Substitutions in a minibinder against a Lotharella globosa peptidase A1 protein

The target is a peptidase A1 domain-containing protein from Lotharella globosa, possibly a single domain of it. Its site consists of an exposed strand edge and the loops and helices around it.

Target sequence: MGVPAAAAAIFSETATSSSSFSSLLRWVDIIDVRKIMGAPVKHYVIKIQHLNINSQIIESVGFGGGGGVVGRRPLYAMIDTGSTGLYISQKLFYSLLRSSKGFKECEVTFHDNMGNKNTLYASRKDPQFLVFPIEFPWLNEEKDGHLLVLGLAFLDKLKVAFDVDGGRVGFTDPLDRKSESEQAG

Starting 67-residue minibinder: EIRRIIIVDPEFLEDGKVNYKIIVIVIRENEKSISVTVRTFDVTLDADIDSDAFFELLLLLLRSVEN

Modelled complex:
């Protein structure tokens, strides 16, 4: 009977929250990229609300600036614990390079399944934060939208749960333990 | 009815490798019972491995728990 509670106990060392296992994770439904975009394999991709790269805010409806206006297209992020840095479309990559001197930081904002705002962040202070252009042969950016790849520069501070059958990805609190000694700033 | 959850807890190491603590949870439920199998794997890999290869590793671990 306590199967969900047992699963929560496995994730939690000091779960003092009164609610169930789900209160320890921020769950986000994924999109079916094989169905929607024609991807050859399954990927854990979520819809995002905002992308802020080097203080340029890019919203899901599109962005201006770079070598062309993206228009009113959605933004998506692939959660990829096997990758290290940030991968963005070639168009966005070169557009941002033309308007700035490189990549200092990236913030991605999305809403979880409970409607709460969540943020994934990486910056040049992390040596794993490197930015690369990427092109997916199956992705039509004008039709399908923009797809980022978020690697360990964003994910190495948290636990990532892949719900294989439920079609969702979950995240823990990025700063689960904040000792006084690690707080230095 | 089956629910499969894979939890990935990565940690960069000083030598440029990544240690992954991977927890695989398989929940099987029918009208009579609920069964939960949990296995933990500790895998150290080179950083920035091929994404498809990493996904295949996760699937391999999942299959090993399902049996």
């Amino acid at each position: 009977m306590g199967v969900p509670a047992a699963a929560a106990a496995i994730f939690s060392e000091t779960a003092t929250s009164s609610s169930s296992f789900s209160s320890l994770l921020r769950w986000v439904d994924i999109i079916d990229v094989r169905k929607i975009m024609g991807a050859p394999v399954k990927h854990y991709v979520i819809k995002i609300q905002h992308l802020n790269i080097n203080s340029q805010i890019i919203e899901s409806v599109g962005f201006g600036g770079g070598g062309g206006v993206v228009g009113r297209r959605p933004l998506y992020a692939m959660i990829d614990t096997g990758s290290t840095g940030l991968y963005i479309s070639q168009k966005l990559f070169y557009s941002l390079l033309r308007s700035s001197k490189g990549f200092k930081e990236c913030e991605v904002t999305f809403h979880d399944n409970m409607g709460n705002k969540n943020t994934l962040y990486a910056s040049r202070k992390d040596p794993q934060f490197l930015v690369f252009p990427i092109e997916f042969p199956w992705l039509n950016e004008e039709k399908d939208g923009h797809l980022l790849v978020l690697g360990l520069a964003f994910l190495d501070k948290l636990k990532v749960a892949f719900d294989v059958d439920g079609g969702r990805v979950g995240f823990t609190d990025p700063l689960d333990r904040k000792s006084e000694s690690e707080q230095a700033g | 009815e089956i629910r499969r959850i894979i939890i990935v807890d990565p940690e960069f190491l000083e030598d440029g490798k990544v240690n992954y603590k991977i927890i695989v949870i398989v929940i099987r439920e029918n009208e009579k019972s609920i069964s939960v199998t949990v296995r933990t794997f500790d895998v150290t890999l080179d950083a920035d491995i091929d994404s498809d290869a990493f996904f295949e590793l996760l699937l391999l671990l999942l299959r090993s728990v399902e049996n």

The binder's first strand pairs with the target backbone at Val160, Phe162 and Val164, while its helix lies against target Tyr44 and the loop from Asp80 to Thr84. All structures and binding changes described here are computed predictions, not experimental observations.

Step 1 changes binder Ile2 to Asn and Ile5 to Glu in the first strand. Ile2 grazes target Asp165, and Ile5 rests against target Asp163. The pair is predicted to be strongly deleterious and is dropped. Glu5 reaches target Trp27 but puts a negative charge beside Asp163, and binder Ile7 and Ile25 lose contact with target Phe11. Repulsion and lost packing are plausible causes, though Asn2 may contribute.

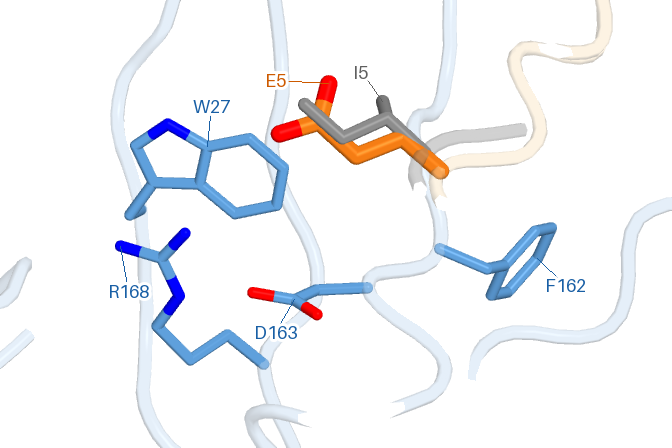
Ile5 to Glu, with the old binder laid onto the new pose, showing the old side chain in gray, the new in orange, and target Trp27, Phe162, Asp163 and Arg168 in blue. Only one of the repeated predictions is pictured each time, with dashes for its possible hydrogen bonds; the discussion ignores those that don't recur across predictions.

Step 2 changes Phe55 to Trp and Glu56 to Lys in the binder's helix. Phe55 touches target Tyr44, while Glu56 has no steady partner. The variant comes out ahead in the prediction and becomes the current lead. Trp55 spans target Tyr44 and Phe162, although binder Leu58 loses Phe162 and binder Phe12 loses target Thr84. The larger ring probably fills this space better, but its effect cannot be separated from the charge reversal.

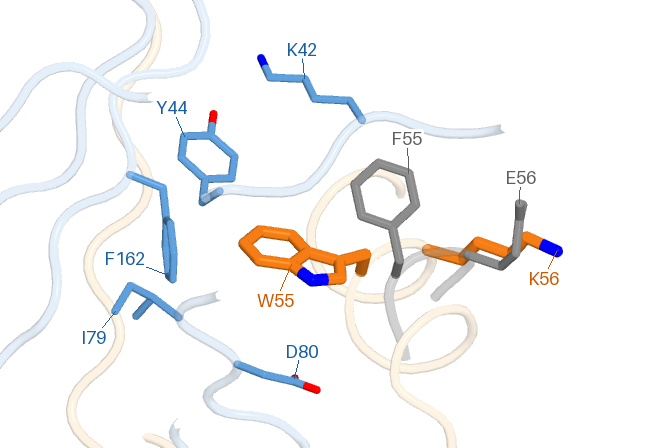
Phe55 to Trp and Glu56 to Lys, with target Tyr44, Asp80 and Phe162.

Step 3 changes Asp9 to Gly in the first strand. Asp9 forms a salt bridge with target Lys159 and lies near target Glu180. The substitution is predicted to be strongly deleterious, and the binder can no longer be placed reliably. Glycine removes the charge and makes the backbone more flexible, either of which could unsettle the strand pairing.

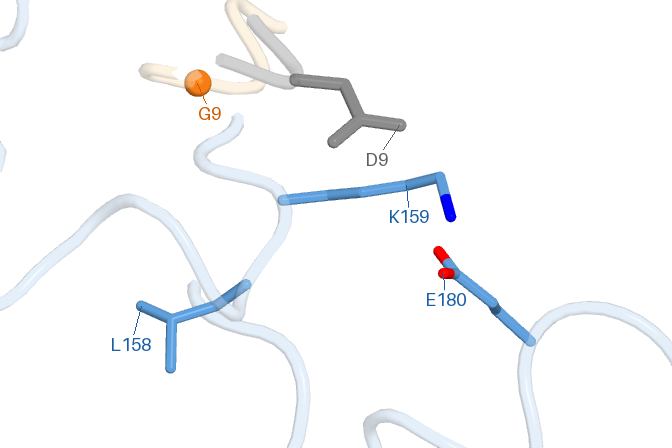
Asp9 to Gly, laid onto the earlier pose, with target Leu158, Lys159 and Glu180.

Step 4 changes Phe54 to Leu, where the binder's helix meets target Thr81 and Gly82. The predicted effect is neutral, so Phe54 stays. Leucine touches the same residues, suggesting that this spot needs hydrophobic cover more than an aromatic ring.

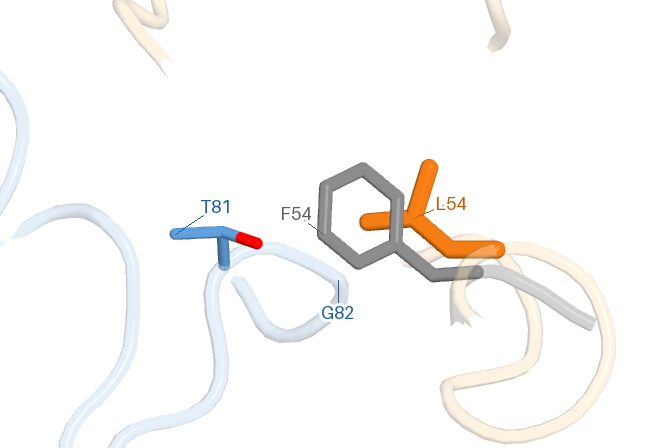
Phe54 to Leu beside target Thr81 and Gly82.

Step 5 changes Arg4 to Ser in the first strand. Arg4 hydrogen-bonds through its backbone to target Val164 and Asp165, and its side chain forms a salt bridge with Asp165. The variant comes out behind in the prediction. Serine keeps the backbone bonds but loses the salt bridge and packing with Asp165, so the long, positive side chain appears to matter.

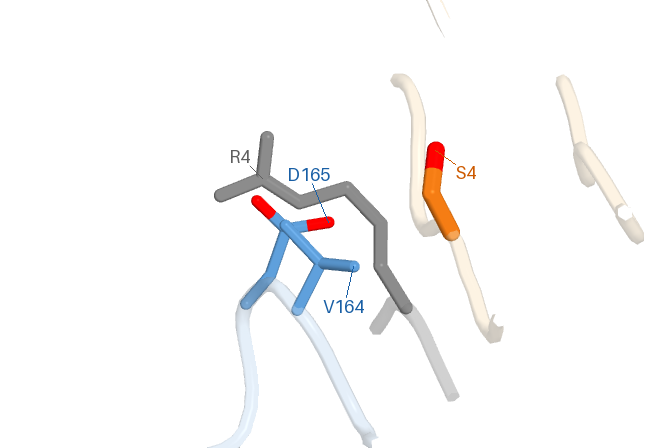
Arg4 to Ser beside target Val164 and Asp165.

Step 6 combines Asp9 to Leu with Trp55 to His. Asp9 pairs with target Lys159, and Trp55 lies against target Tyr44 and Phe162. The prediction puts this variant far behind the current lead. No dependable binding mode emerges, so the cause is uncertain, though losing Asp9 could be enough, as in step 3.

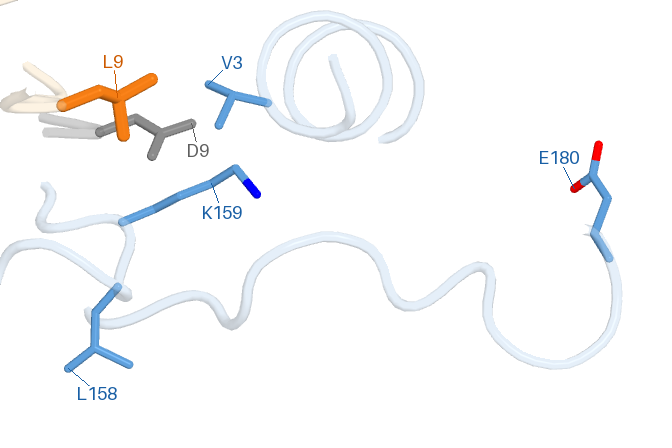
Asp9 to Leu, with target Leu158, Lys159 and Glu180.

Step 7 changes Val8 to Tyr and Phe12 to Thr in the first strand. Val8 sits against target Thr81 and Phe162 and bonds to the backbone of Val160, while Phe12 touches target Gln128 and Leu152. Together they are predicted to be strongly deleterious, leaving the binder's position uncertain. Tyrosine may be too bulky for the valine's space, and threonine offers less nonpolar surface than phenylalanine.

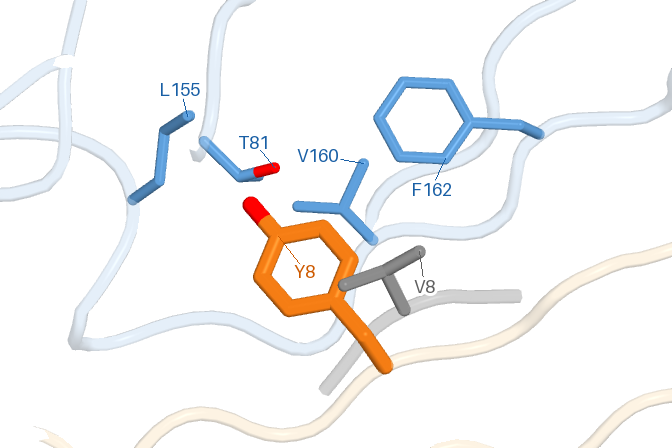
Val8 to Tyr among target Thr81, Leu155, Val160 and Phe162.

Step 8 changes Glu11 to Lys in the first strand and Ser33 to Gly in the third. Neither original residue touches the target consistently. The pair is predicted to be beneficial, and both substitutions carry forward. Lys11 just brushes target Asp156, while Gly33 has no partner. A positive charge may suit that acidic neighbor better, but the contact is marginal and neither change is tested alone.

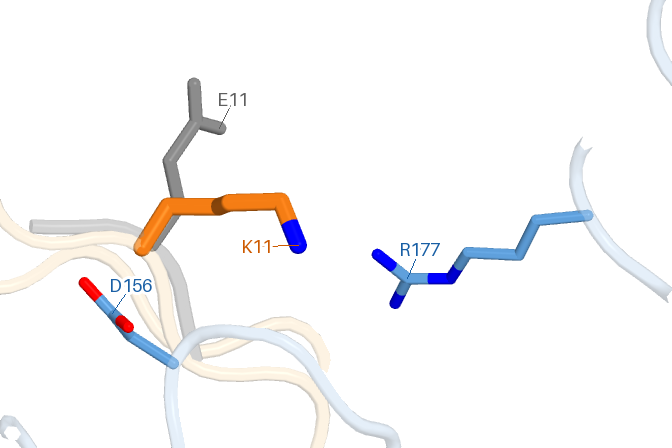
Glu11 to Lys, with target Asp156 and Arg177.

Step 9 changes Ser35 to Lys at a third-strand position with no steady target contact. It comes out ahead in the prediction and joins the current lead. Lys35 has no partner either, but binder Ile5 and Ile25 now meet target Phe11, and Trp55 gains a hydrogen bond to target Asp80. The benefit may come from a shift in how the binder sits, since no direct contact explains it.

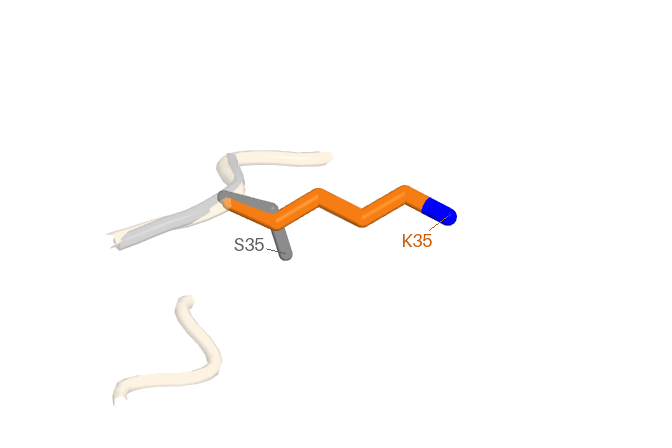
Ser35 to Lys, with the old binder laid onto the new pose and no target residue near enough to draw.

Step 10 changes Arg3 to Tyr in the first strand. Arg3 forms a salt bridge with target Asp163 but lies near the like charge of target Arg168. The substitution is predicted to be neutral and is not kept. Tyr3 hydrogen-bonds to both residues and also touches target Ala7 and Asp165, which may simply offset the lost salt bridge.

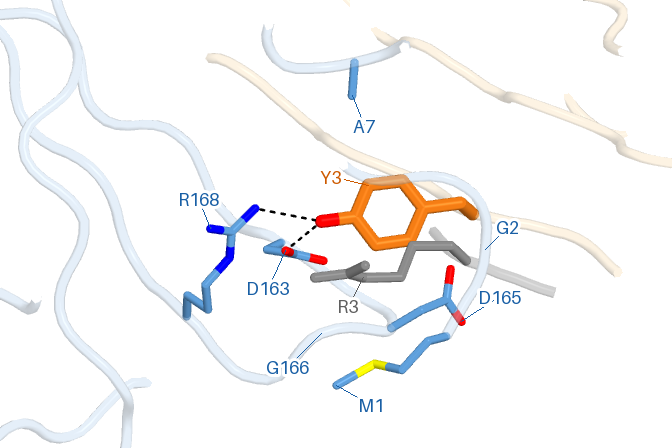
Arg3 to Tyr, with target Ala7, Asp163, Asp165 and Arg168.

Step 11 changes Ile5 to Lys and Trp55 to Phe. Ile5 touches target Phe11 and Asp163, while Trp55 contacts target Tyr44, Asp80 and Phe162. The predicted effect is deleterious. Lys5 keeps its neighbors and adds target Trp27, but approaches positive Arg168. Phe55 preserves the packing yet cannot hydrogen-bond to Asp80. Either repulsion or the missing bond could be responsible.

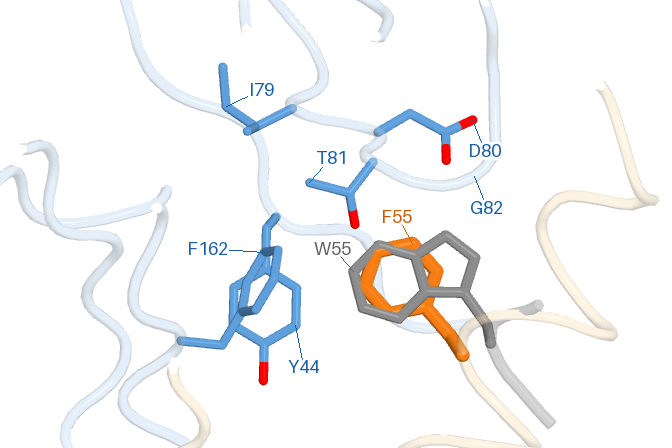
Trp55 to Phe, with target Tyr44, Asp80 and Phe162.

Step 12 pairs Tyr20 to Val, in the second strand, with Phe54 to Leu. Tyr20 rests on target Thr81 and hydrogen-bonds to its backbone, and Phe54 covers target Thr81 and Gly82. The variant falls far behind in the prediction. Leu54 keeps its contacts, but Val20 no longer reaches the target. Binder Trp55 also loses its bond to target Asp80, and binder Ile7 leaves target Phe11. Since Leu54 alone is predicted to be neutral in step 4, losing Tyr20 is the likely cause.

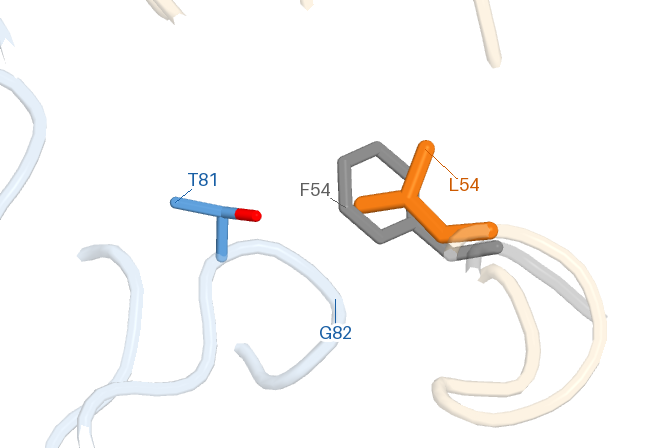
Phe54 to Leu, with target Thr81 and Gly82.

Step 13 changes Asp9 to Gln and Trp55 to Leu. In the current lead, Asp9 touches target Lys159 and forms a salt bridge with target Arg177, while Trp55 sits among target Tyr44, Asp80 and Phe162. The combination is predicted to be strongly deleterious. Gln9 retains Lys159 but loses the salt bridge, Leu55 only grazes target Lys42, and binder Ile5 and Ile7 leave target Phe11. Both substitutions plausibly contribute.

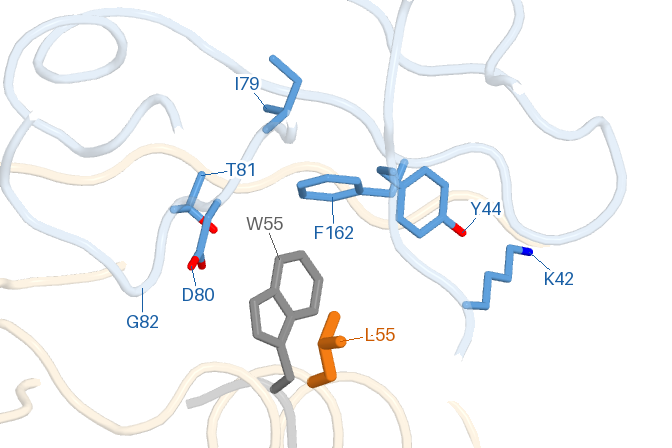
Trp55 to Leu, with target Lys42, Tyr44, Asp80 and Phe162.

Step 14 changes Arg3 to Glu and Ile34 to Leu. Arg3 lies by target Asp163 and Arg168, and Ile34, in the third strand, has no steady partner. The variant comes out level in the prediction and is set aside. Glu3 pairs with Arg168 while facing the like charge of Asp163, apparently exchanging one attraction and repulsion for another. Leu34 stays clear of the target.

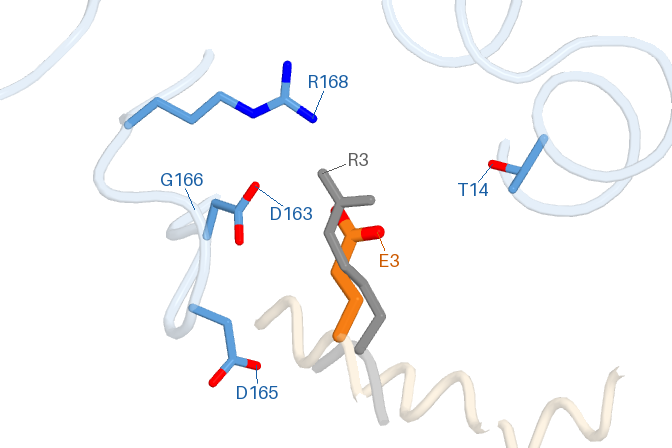
Arg3 to Glu, with target Asp163, Asp165 and Arg168.

Step 15 changes Ile34 to Val, shortening a binder side chain that lacks steady target contact. The predicted effect is neutral, and Ile34 stays. Val34 touches target Val3, but that contact appears to add little.

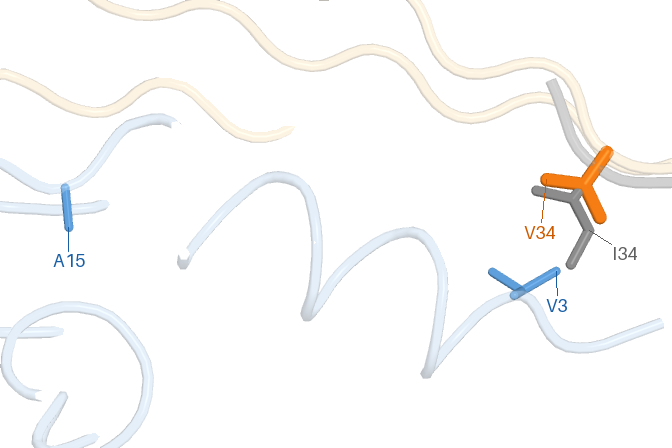
Ile34 to Val, with target Val3 and Ala15.

The best design is the lead from step 9, which comes out far ahead of the start in the prediction and has a confidently modelled interface. It carries Glu11 to Lys, Ser33 to Gly, Ser35 to Lys, Phe55 to Trp and Glu56 to Lys.

Final sequence: EIRRIIIVDPKFLEDGKVNYKIIVIVIRENEKGIKVTVRTFDVTLDADIDSDAFWKLLLLLLRSVEN

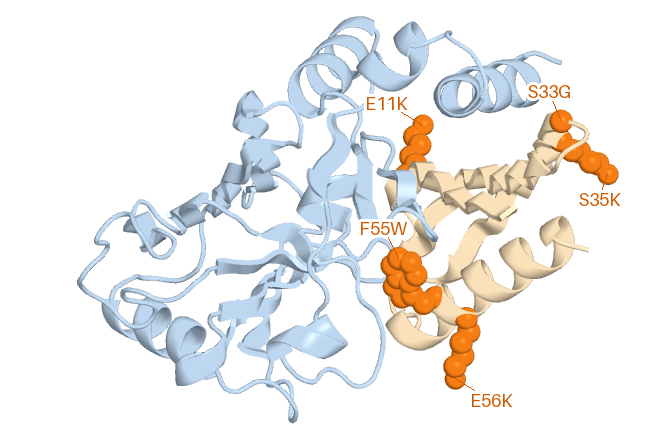
The final complex, with the target in pale blue, the binder in pale orange and side chains that differ from the start as orange spheres.

The predictions favor a binder whose positions 4, 6 and 8 pair with the target backbone, with arginine at 4 for target Asp165 and aspartate at 9 near target Lys159 and Arg177. They also favor tyrosine at 20 for target Thr81 and, on evidence from paired substitutions, an uncharged hydrophobic residue at 5, a compact one at 8, and tryptophan at 55 to span target Tyr44 and Phe162 while bonding to Asp80. Lysine is favored at 35, and possibly at 11 and 56. Position 54 accepts phenylalanine or leucine, and positions 3 and 34 tolerate the alternatives tried. The predictions argue against replacing Asp9, shortening Arg4, Tyr20 or Trp55, putting either charge at 5, or enlarging Val8 while shrinking Phe12.